The target is a secretion system C-terminal sorting domain-containing protein from Lewinellaceae, and the sequence here may be just one domain of it. Its binding site consists of beta strands and adjoining loops, which a 92-residue minibinder meets with its first helix and second strand.

Target sequence: MFTLLLSLILSTGAPAIELPNPDAEPLITRSVVYDDRIELTVANLEKERTLIRLLDYETEAVHFAQRIDDHNGYTIHLSLEKLPKGRYVISVQKGDTERQQIVKKTDVGIICSGWK

Starting binder: SNYIEVRLIIKPLRPGEEVSDEKAEEVLRELKRRIRREIGPDAHMQAEFEDEGGYTALKVEVTSEEDARKAERIAREVERELGVRIEVRVQN

Folding the sequences together gives this model.
């Protein structure tokens, strides 16, 4: 009898533990293109260590990298002026969360994909 | 926001065809050239594409309905001259 009551308490004593939703605020990324430059804004960083990189699409070579610490939002300008025509990846990594955008440098300017 | 977004989506003339990267870039070049000339520096333009299976598009942000109509007229001229379809989508 006593064991059944303890078992029922444990079974019902897992009330929905309402943990904070860790996905309440997504990593926010936005690119605005001006000629051969990209104005990259990142937001909702929660002061987490964030790594911004510009990678070569084919080789994965790192053309640019910057670490952001202790910010909730940040704006950076990425210049592709001196880079050859081709495809690149902008990578924004906040902890275990990463967003990526493909960027193509062409004779007619920069063409951007959506963010994934 | 005080901007009108005009999205110019580059599509093939016939269903089932594709627009090559070279043709899409040619169309983008001509759209940008004419929009800069006729609407001027206040029109912000950004070329976009989906990574796979999507269309190349030019997003044009303007501050007036007159300029949005100019962008649409330019799109119709370019589609006739360069042999593509351009779907125009306007958002306020």
């Amino acid at each position: 009898m006593f064991t059944l009551l303890l078992s029922l308490i444990l079974s019902t004593g897992a009330p929905a533990i309402e943990l904070p939703n860790p996905d309440a605020e997504p990593l926010i990324t936005r690119s605005v293109v001006y000629d051969d430059r990209i104005e990259l804004t990142v937001a909702n960083l929660e002061k987490e260590r964030t790594l911004i990189r510009l990678l070569d699409y084919e080789t994965e070579a790192v053309h640019f990298a910057q670490r952001i610490d202790d910010h909730n939002g940040y704006t950076i300008h990425l210049s592709l002026e001196k880079l050859p025509k081709g495809r690149y990846v902008i990578s924004v990594q906040k902890g275990d969360t990463e967003r990526q955008q493909i960027v193509k440098k062409t004779d007619v300017g920069i063409i951007c994909s959506g963010w994934k | 926001s005080n901007y009108i977004e005009v999205r110019l989506i580059i599509k093939p003339l016939r269903p089932g065809e594709e627009v090559s990267d070279e043709k899409a870039e040619e169309v983008l070049r001509e759209l940008k050239r004419r929009i800069r000339r006729e609407i001027g520096p206040d029109a912000h333009m950004q070329a976009e594409f989906e990574d796979e299976g999507g269309y190349t598009a030019l997003k044009v942000e303007v501050t007036s309905e007159e300029d949005a109509r100019k962008a649409e007229r330019i799109a119709r001229e370019v589609e006739r001259e360069l042999g593509v379809r351009i779907e125009v989508r306007v958002q306020n």

All structures and binding effects described here are computed, and none is measured in a laboratory. Each variant makes one change to the current lead, the best design so far, and is compared with it.

Does leucine in place of Gln46, in the binder's second strand, cost us anything in binding?

Result: Yes, predicted binding falls sharply. Gln46 rests against the target's Val33 and hydrogen-bonds to the backbone of Ser31 and Val33. Leucine's side chain cannot make such bonds, which may be why no reliable bound arrangement emerges.

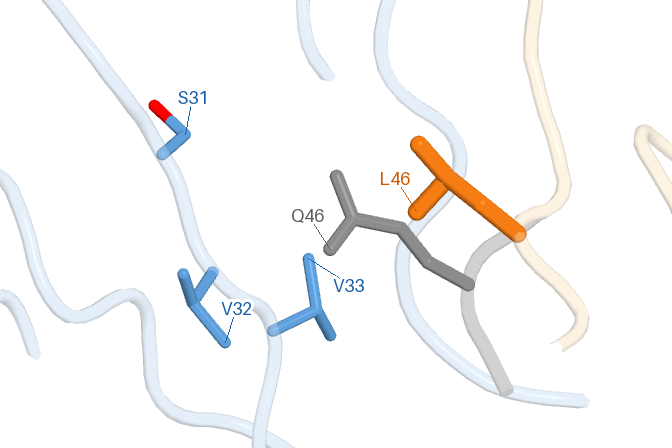
Leucine (orange) in place of Gln46 (gray), with target Ser31, Val32 and Val33 in blue. The close-ups each come from a single predicted structure, whose polar contacts are dashed; the text counts only contacts that most of the models share.

Is the variant with alanine in place of Phe49, on the same strand, worth synthesizing for tighter binding?

Result: Likely yes. It is predicted to bind better and becomes the current lead. Alanine gives up the ring's packing against target Lys104, Ile111, Cys112 and Ser113 but keeps the backbone hydrogen bond to Cys112. The ring may be too bulky for this spot.

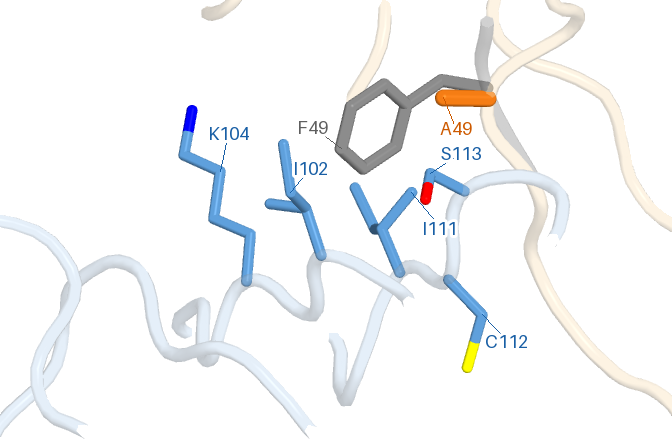
Alanine in place of Phe49, with target Ile102, Lys104 and Ile111 to Ser113.

Consider tyrosine in place of Asp51, in a binder loop. Does it raise, lower or preserve binding?

Result: It lowers predicted binding greatly. Asp51 only grazes target Gly114, whereas tyrosine hydrogen-bonds to Gln100 and lies against Gln100, Gln101, Ile102 and Lys116. However, the binder shifts: its His44 loses hold of target Val33 and Tyr34, its Gln46 loses the bond to Ser31, and its Glu25 nears the like-charged Asp107. These costs seem to outweigh the new contacts.

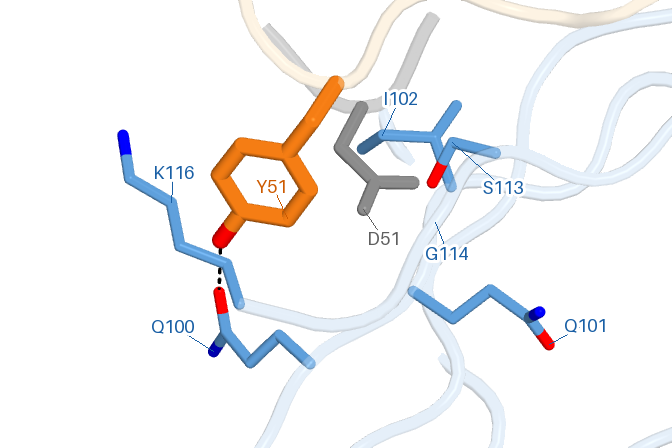
Tyrosine in place of Asp51, with the old binder laid onto the new pose and target Gln100 to Ile102 and Lys116.

Is the variant with phenylalanine in place of Ala47, in the second strand, predicted to bind more strongly?

Result: No, it appears to bind far more weakly. Ala47 sits against target Ile111 and pairs its backbone with Cys112. The variant cannot be placed with confidence, perhaps because a ring forces the strands apart.

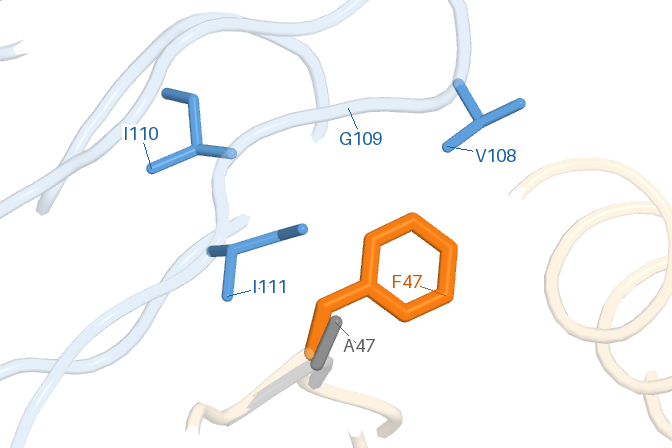
Phenylalanine in place of Ala47, with target Val108 to Ile111.

True or false: aspartate in place of Glu25, in the first helix, strengthens binding.

Result: False; modelled binding gets much weaker. In the current lead, Glu25 lies against target Thr106 and Val108, while the variant finds no convincing fit. Aspartate keeps the charge, so its shorter reach is a plausible cause.

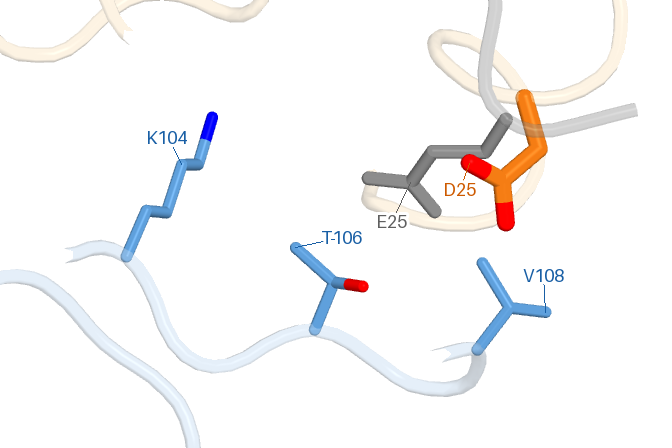
Aspartate in place of Glu25, with target Lys104, Thr106 and Val108.

Does the variant with arginine in place of Glu61, in the third strand, bind less well than the current lead?

Result: No, it is expected to bind about as well, and the change is not kept. Glu61 has no lasting contact with the target. Arginine comes near the target's Arg30, another positive charge, at no evident cost.

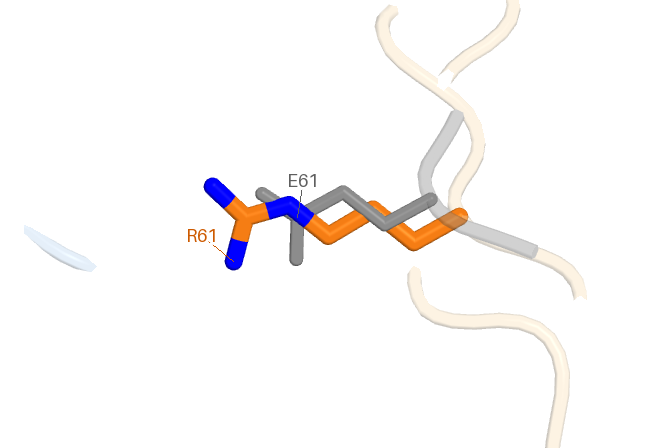
Arginine in place of Glu61, with no target residue close enough to draw.

Does serine in place of Arg29, in the first helix, cost us any binding?

Result: Yes, predicted binding drops. Arg29 leans on target Val108, which serine hardly reaches. The hydrocarbon stretch of arginine probably supplies useful nonpolar contact.

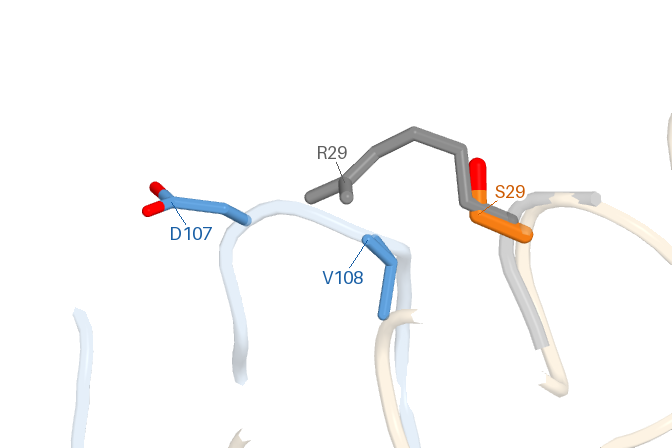
Serine in place of Arg29, with target Asp107 and Val108.

If the goal is tighter binding, is glutamate in place of Asp21, in the first helix, worth making?

Result: Yes, probably. Computed binding improves, and this variant becomes the current lead. Asp21 forms a salt bridge with target Lys104, while glutamate bridges to both Lys104 and Arg87. Its extra methylene seems to bring the second positive group within reach.

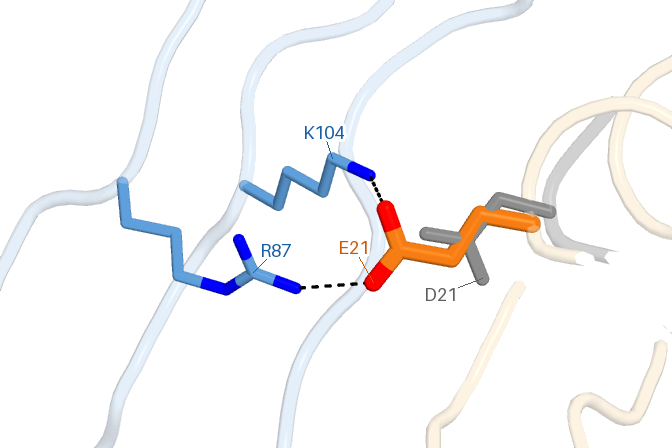
Glutamate in place of Asp21, with target Arg87 and Lys104.

Consider isoleucine in place of Ala49, in the second strand. Does binding rise, fall or hold?

Result: Predicted binding rises greatly, and isoleucine is carried forward alongside Glu21. The backbone bond to target Cys112 remains, and the side chain adds packing against Ile111 and Ser113. Beta-branched residues suit strands, and this one probably fills the space without the bulk of phenylalanine.

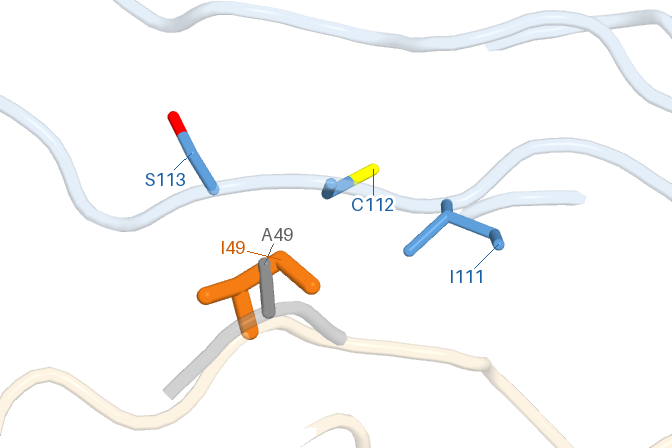
Isoleucine in place of Ala49, with target Ile111, Cys112 and Ser113.

Is aspartate in place of Leu28, in the first helix, predicted to give stronger binding?

Result: No, binding looks far weaker in the model. Leu28 nestles against target Val108 and Ile111, and with aspartate no trustworthy complex forms. Burying a charge against these nonpolar side chains is likely costly.

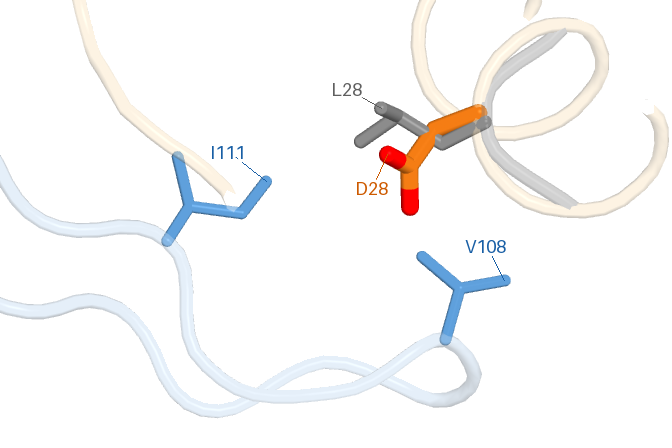
Aspartate in place of Leu28, laid onto the earlier design's pose, with target Val108 and Ile111.

True or false: glutamine in place of the binder's Ile49 strengthens binding.

Result: False; computed binding weakens. Glutamine keeps the backbone bond to target Cys112 but loses the packing against Ile111 and Ser113. A flexible, polar side chain seems a poorer match here than a compact, nonpolar one.

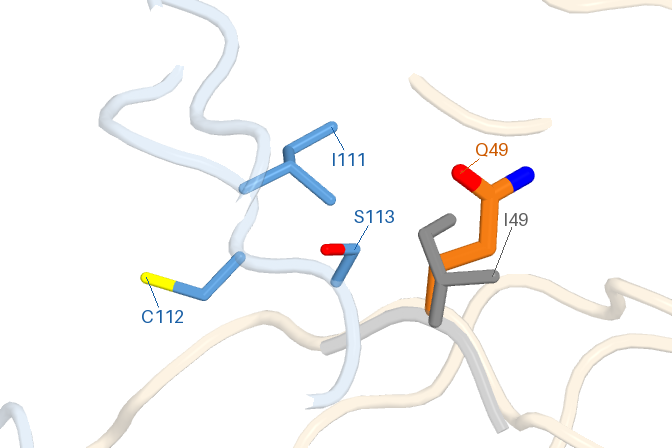
Glutamine in place of Ile49, with target Ile111, Cys112 and Ser113.

With asparagine in place of Ile49, does the variant bind less well than the current lead?

Result: Yes, it is predicted to bind far less well. The binder shifts, and although asparagine touches target Cys112, both the backbone bond to it and the packing against Ile111 and Ser113 disappear. Asparagine's low preference for strands may contribute.

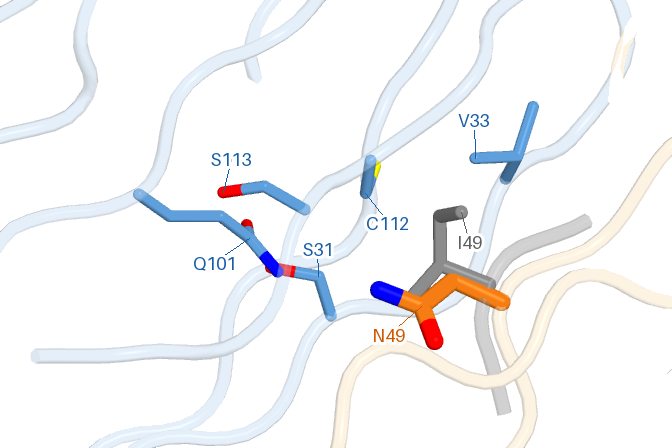
Asparagine in place of Ile49, with the old binder laid onto the new pose and target Ser31, Val33, Gln101, Cys112 and Ser113.

Is there a binding cost to asparagine in place of His44, in the second strand?

Result: Yes, a large predicted one. His44 hydrogen-bonds to the backbone of target Val33 and rests against Tyr34. Asparagine holds no stable contact, and the binder's Gln46 also loses touch with target Val32. The histidine ring apparently offers reach and surface that the small amide lacks.

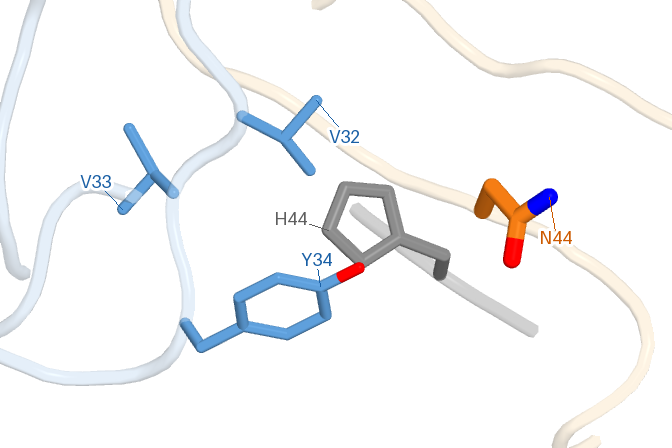
Asparagine in place of His44, with target Val32, Val33 and Tyr34.

Would asparagine in place of the binder's Ala47 be worth synthesizing for tighter binding?

Result: No, it is expected to bind much worse. Alanine's fit against target Ile111 and Cys112 gives way to an uncertain placement of the whole binder. Asparagine may be too large, too polar or both.

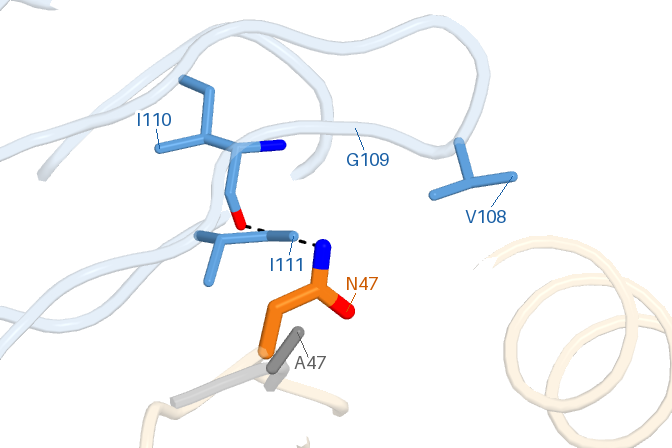
Asparagine in place of Ala47, with target Val108 to Ile111.

Consider methionine in place of Glu25, in the first helix. Does it raise, lower or preserve binding?

Result: It lowers modelled binding. In the current lead, Glu25 forms a salt bridge with target Lys104 as well as touching Thr106 and Val108. Methionine keeps only Val108 of these and adds Ile111. Elsewhere, the binder's Glu21, Leu28 and Ile49 lose contact with target Arg87, Ile111 and Ser113, respectively, suggesting that Glu25 helps seat the wider interface.

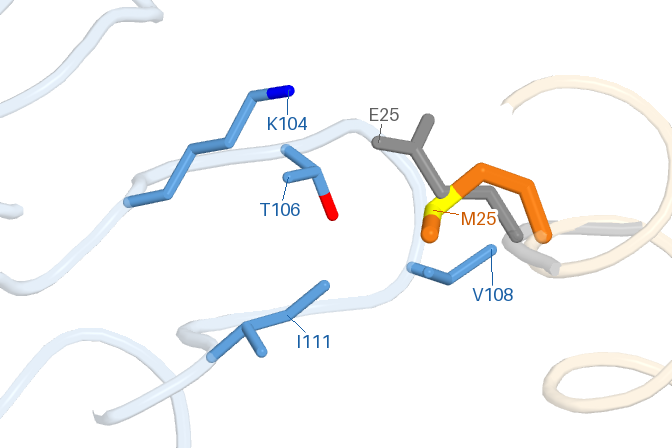
Methionine in place of Glu25, with target Lys104, Thr106, Val108 and Ile111.

Is the variant with tyrosine in place of Glu21, on the same helix, predicted to bind more strongly?

Result: No, it appears to bind much more weakly. The salt bridges to target Arg87 and Lys104 vanish, and tyrosine merely brushes Lys104. This positive patch seems to need a negative partner.

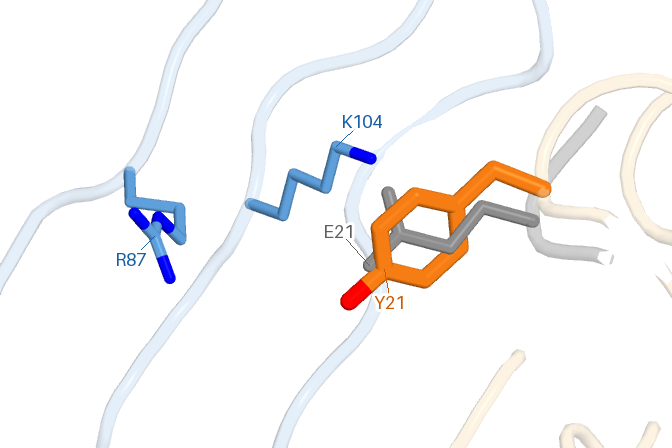
Tyrosine in place of Glu21, with target Arg87 and Lys104.

True or false: tryptophan in place of the binder's Ala47 strengthens binding.

Result: False; predicted binding is far weaker. Where alanine tucks against target Ile111 beside the backbone bond to Cys112, tryptophan yields no dependable complex. As with phenylalanine and asparagine, lack of room is the simplest inference.

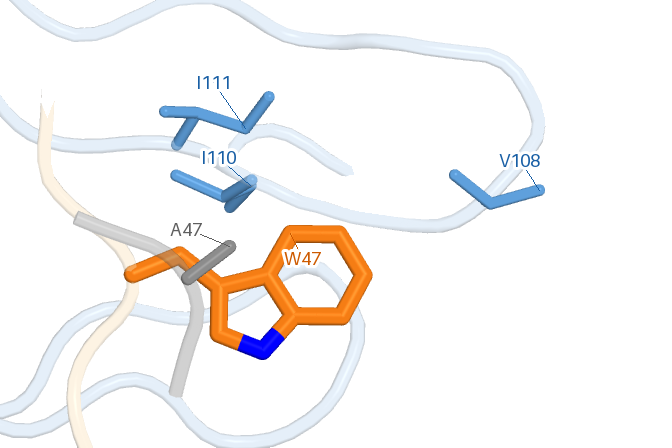
Tryptophan in place of Ala47, with target Val108, Ile110 and Ile111.

Does the variant with asparagine in place of Glu48, in the second strand, bind less well than the current lead?

Result: No, computed binding is about the same, and Glu48 stays. Either residue only skims target Ile111 and Cys112. Side chains alternate sides along a strand, so this one probably points away from the packing made by its neighbors.

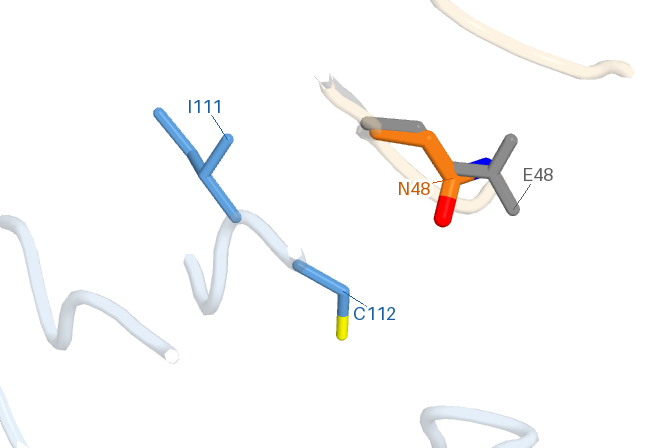
Asparagine in place of Glu48, with target Ile111 and Cys112.

The best design overall has glutamate in place of Asp21 and isoleucine in place of Phe49. It is predicted to bind far better than the starting binder, and its interface is modelled with confidence.

Final binder: SNYIEVRLIIKPLRPGEEVSEEKAEEVLRELKRRIRREIGPDAHMQAEIEDEGGYTALKVEVTSEEDARKAERIAREVERELGVRIEVRVQN

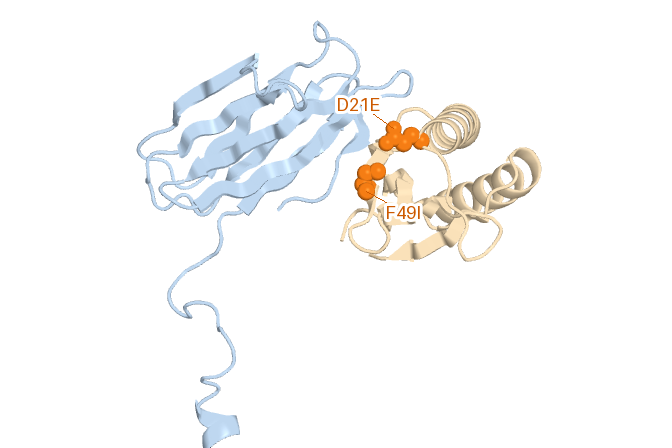
The final complex, with the target pale blue, the binder pale orange and the side chains that differ from the start as orange spheres.

For this target, the predictions favor a binder strand that pairs its backbone with target Cys112 through positions 47 and 49. Small alanine does best at 47, and branched, nonpolar isoleucine at 49. On the same strand, His44 and Gln46 are favored, with side chains that both hydrogen-bond and pack along the target's Ser31 to Tyr34 stretch.

On the binder's helix, the predictions favor glutamates at 21 and 25, facing the positive patch of target Arg87 and Lys104. They also favor nonpolar Leu28 against target Val108 and Ile111, and a long side chain such as Arg29 over Val108. The binder's Lys32 hydrogen-bonds to the backbone of Val108, though no variant tests it.

The predictions argue against enlarging position 47, placing a phenyl ring or an amide at 49, charging 28, shortening 25, 29 or 44, and removing the acid at 21 or 25 or the amide at 46. Positions 48 and 61 tolerate the changes tried. Tyrosine at 51 is best avoided, since its added contacts come with a shift that disturbs existing ones.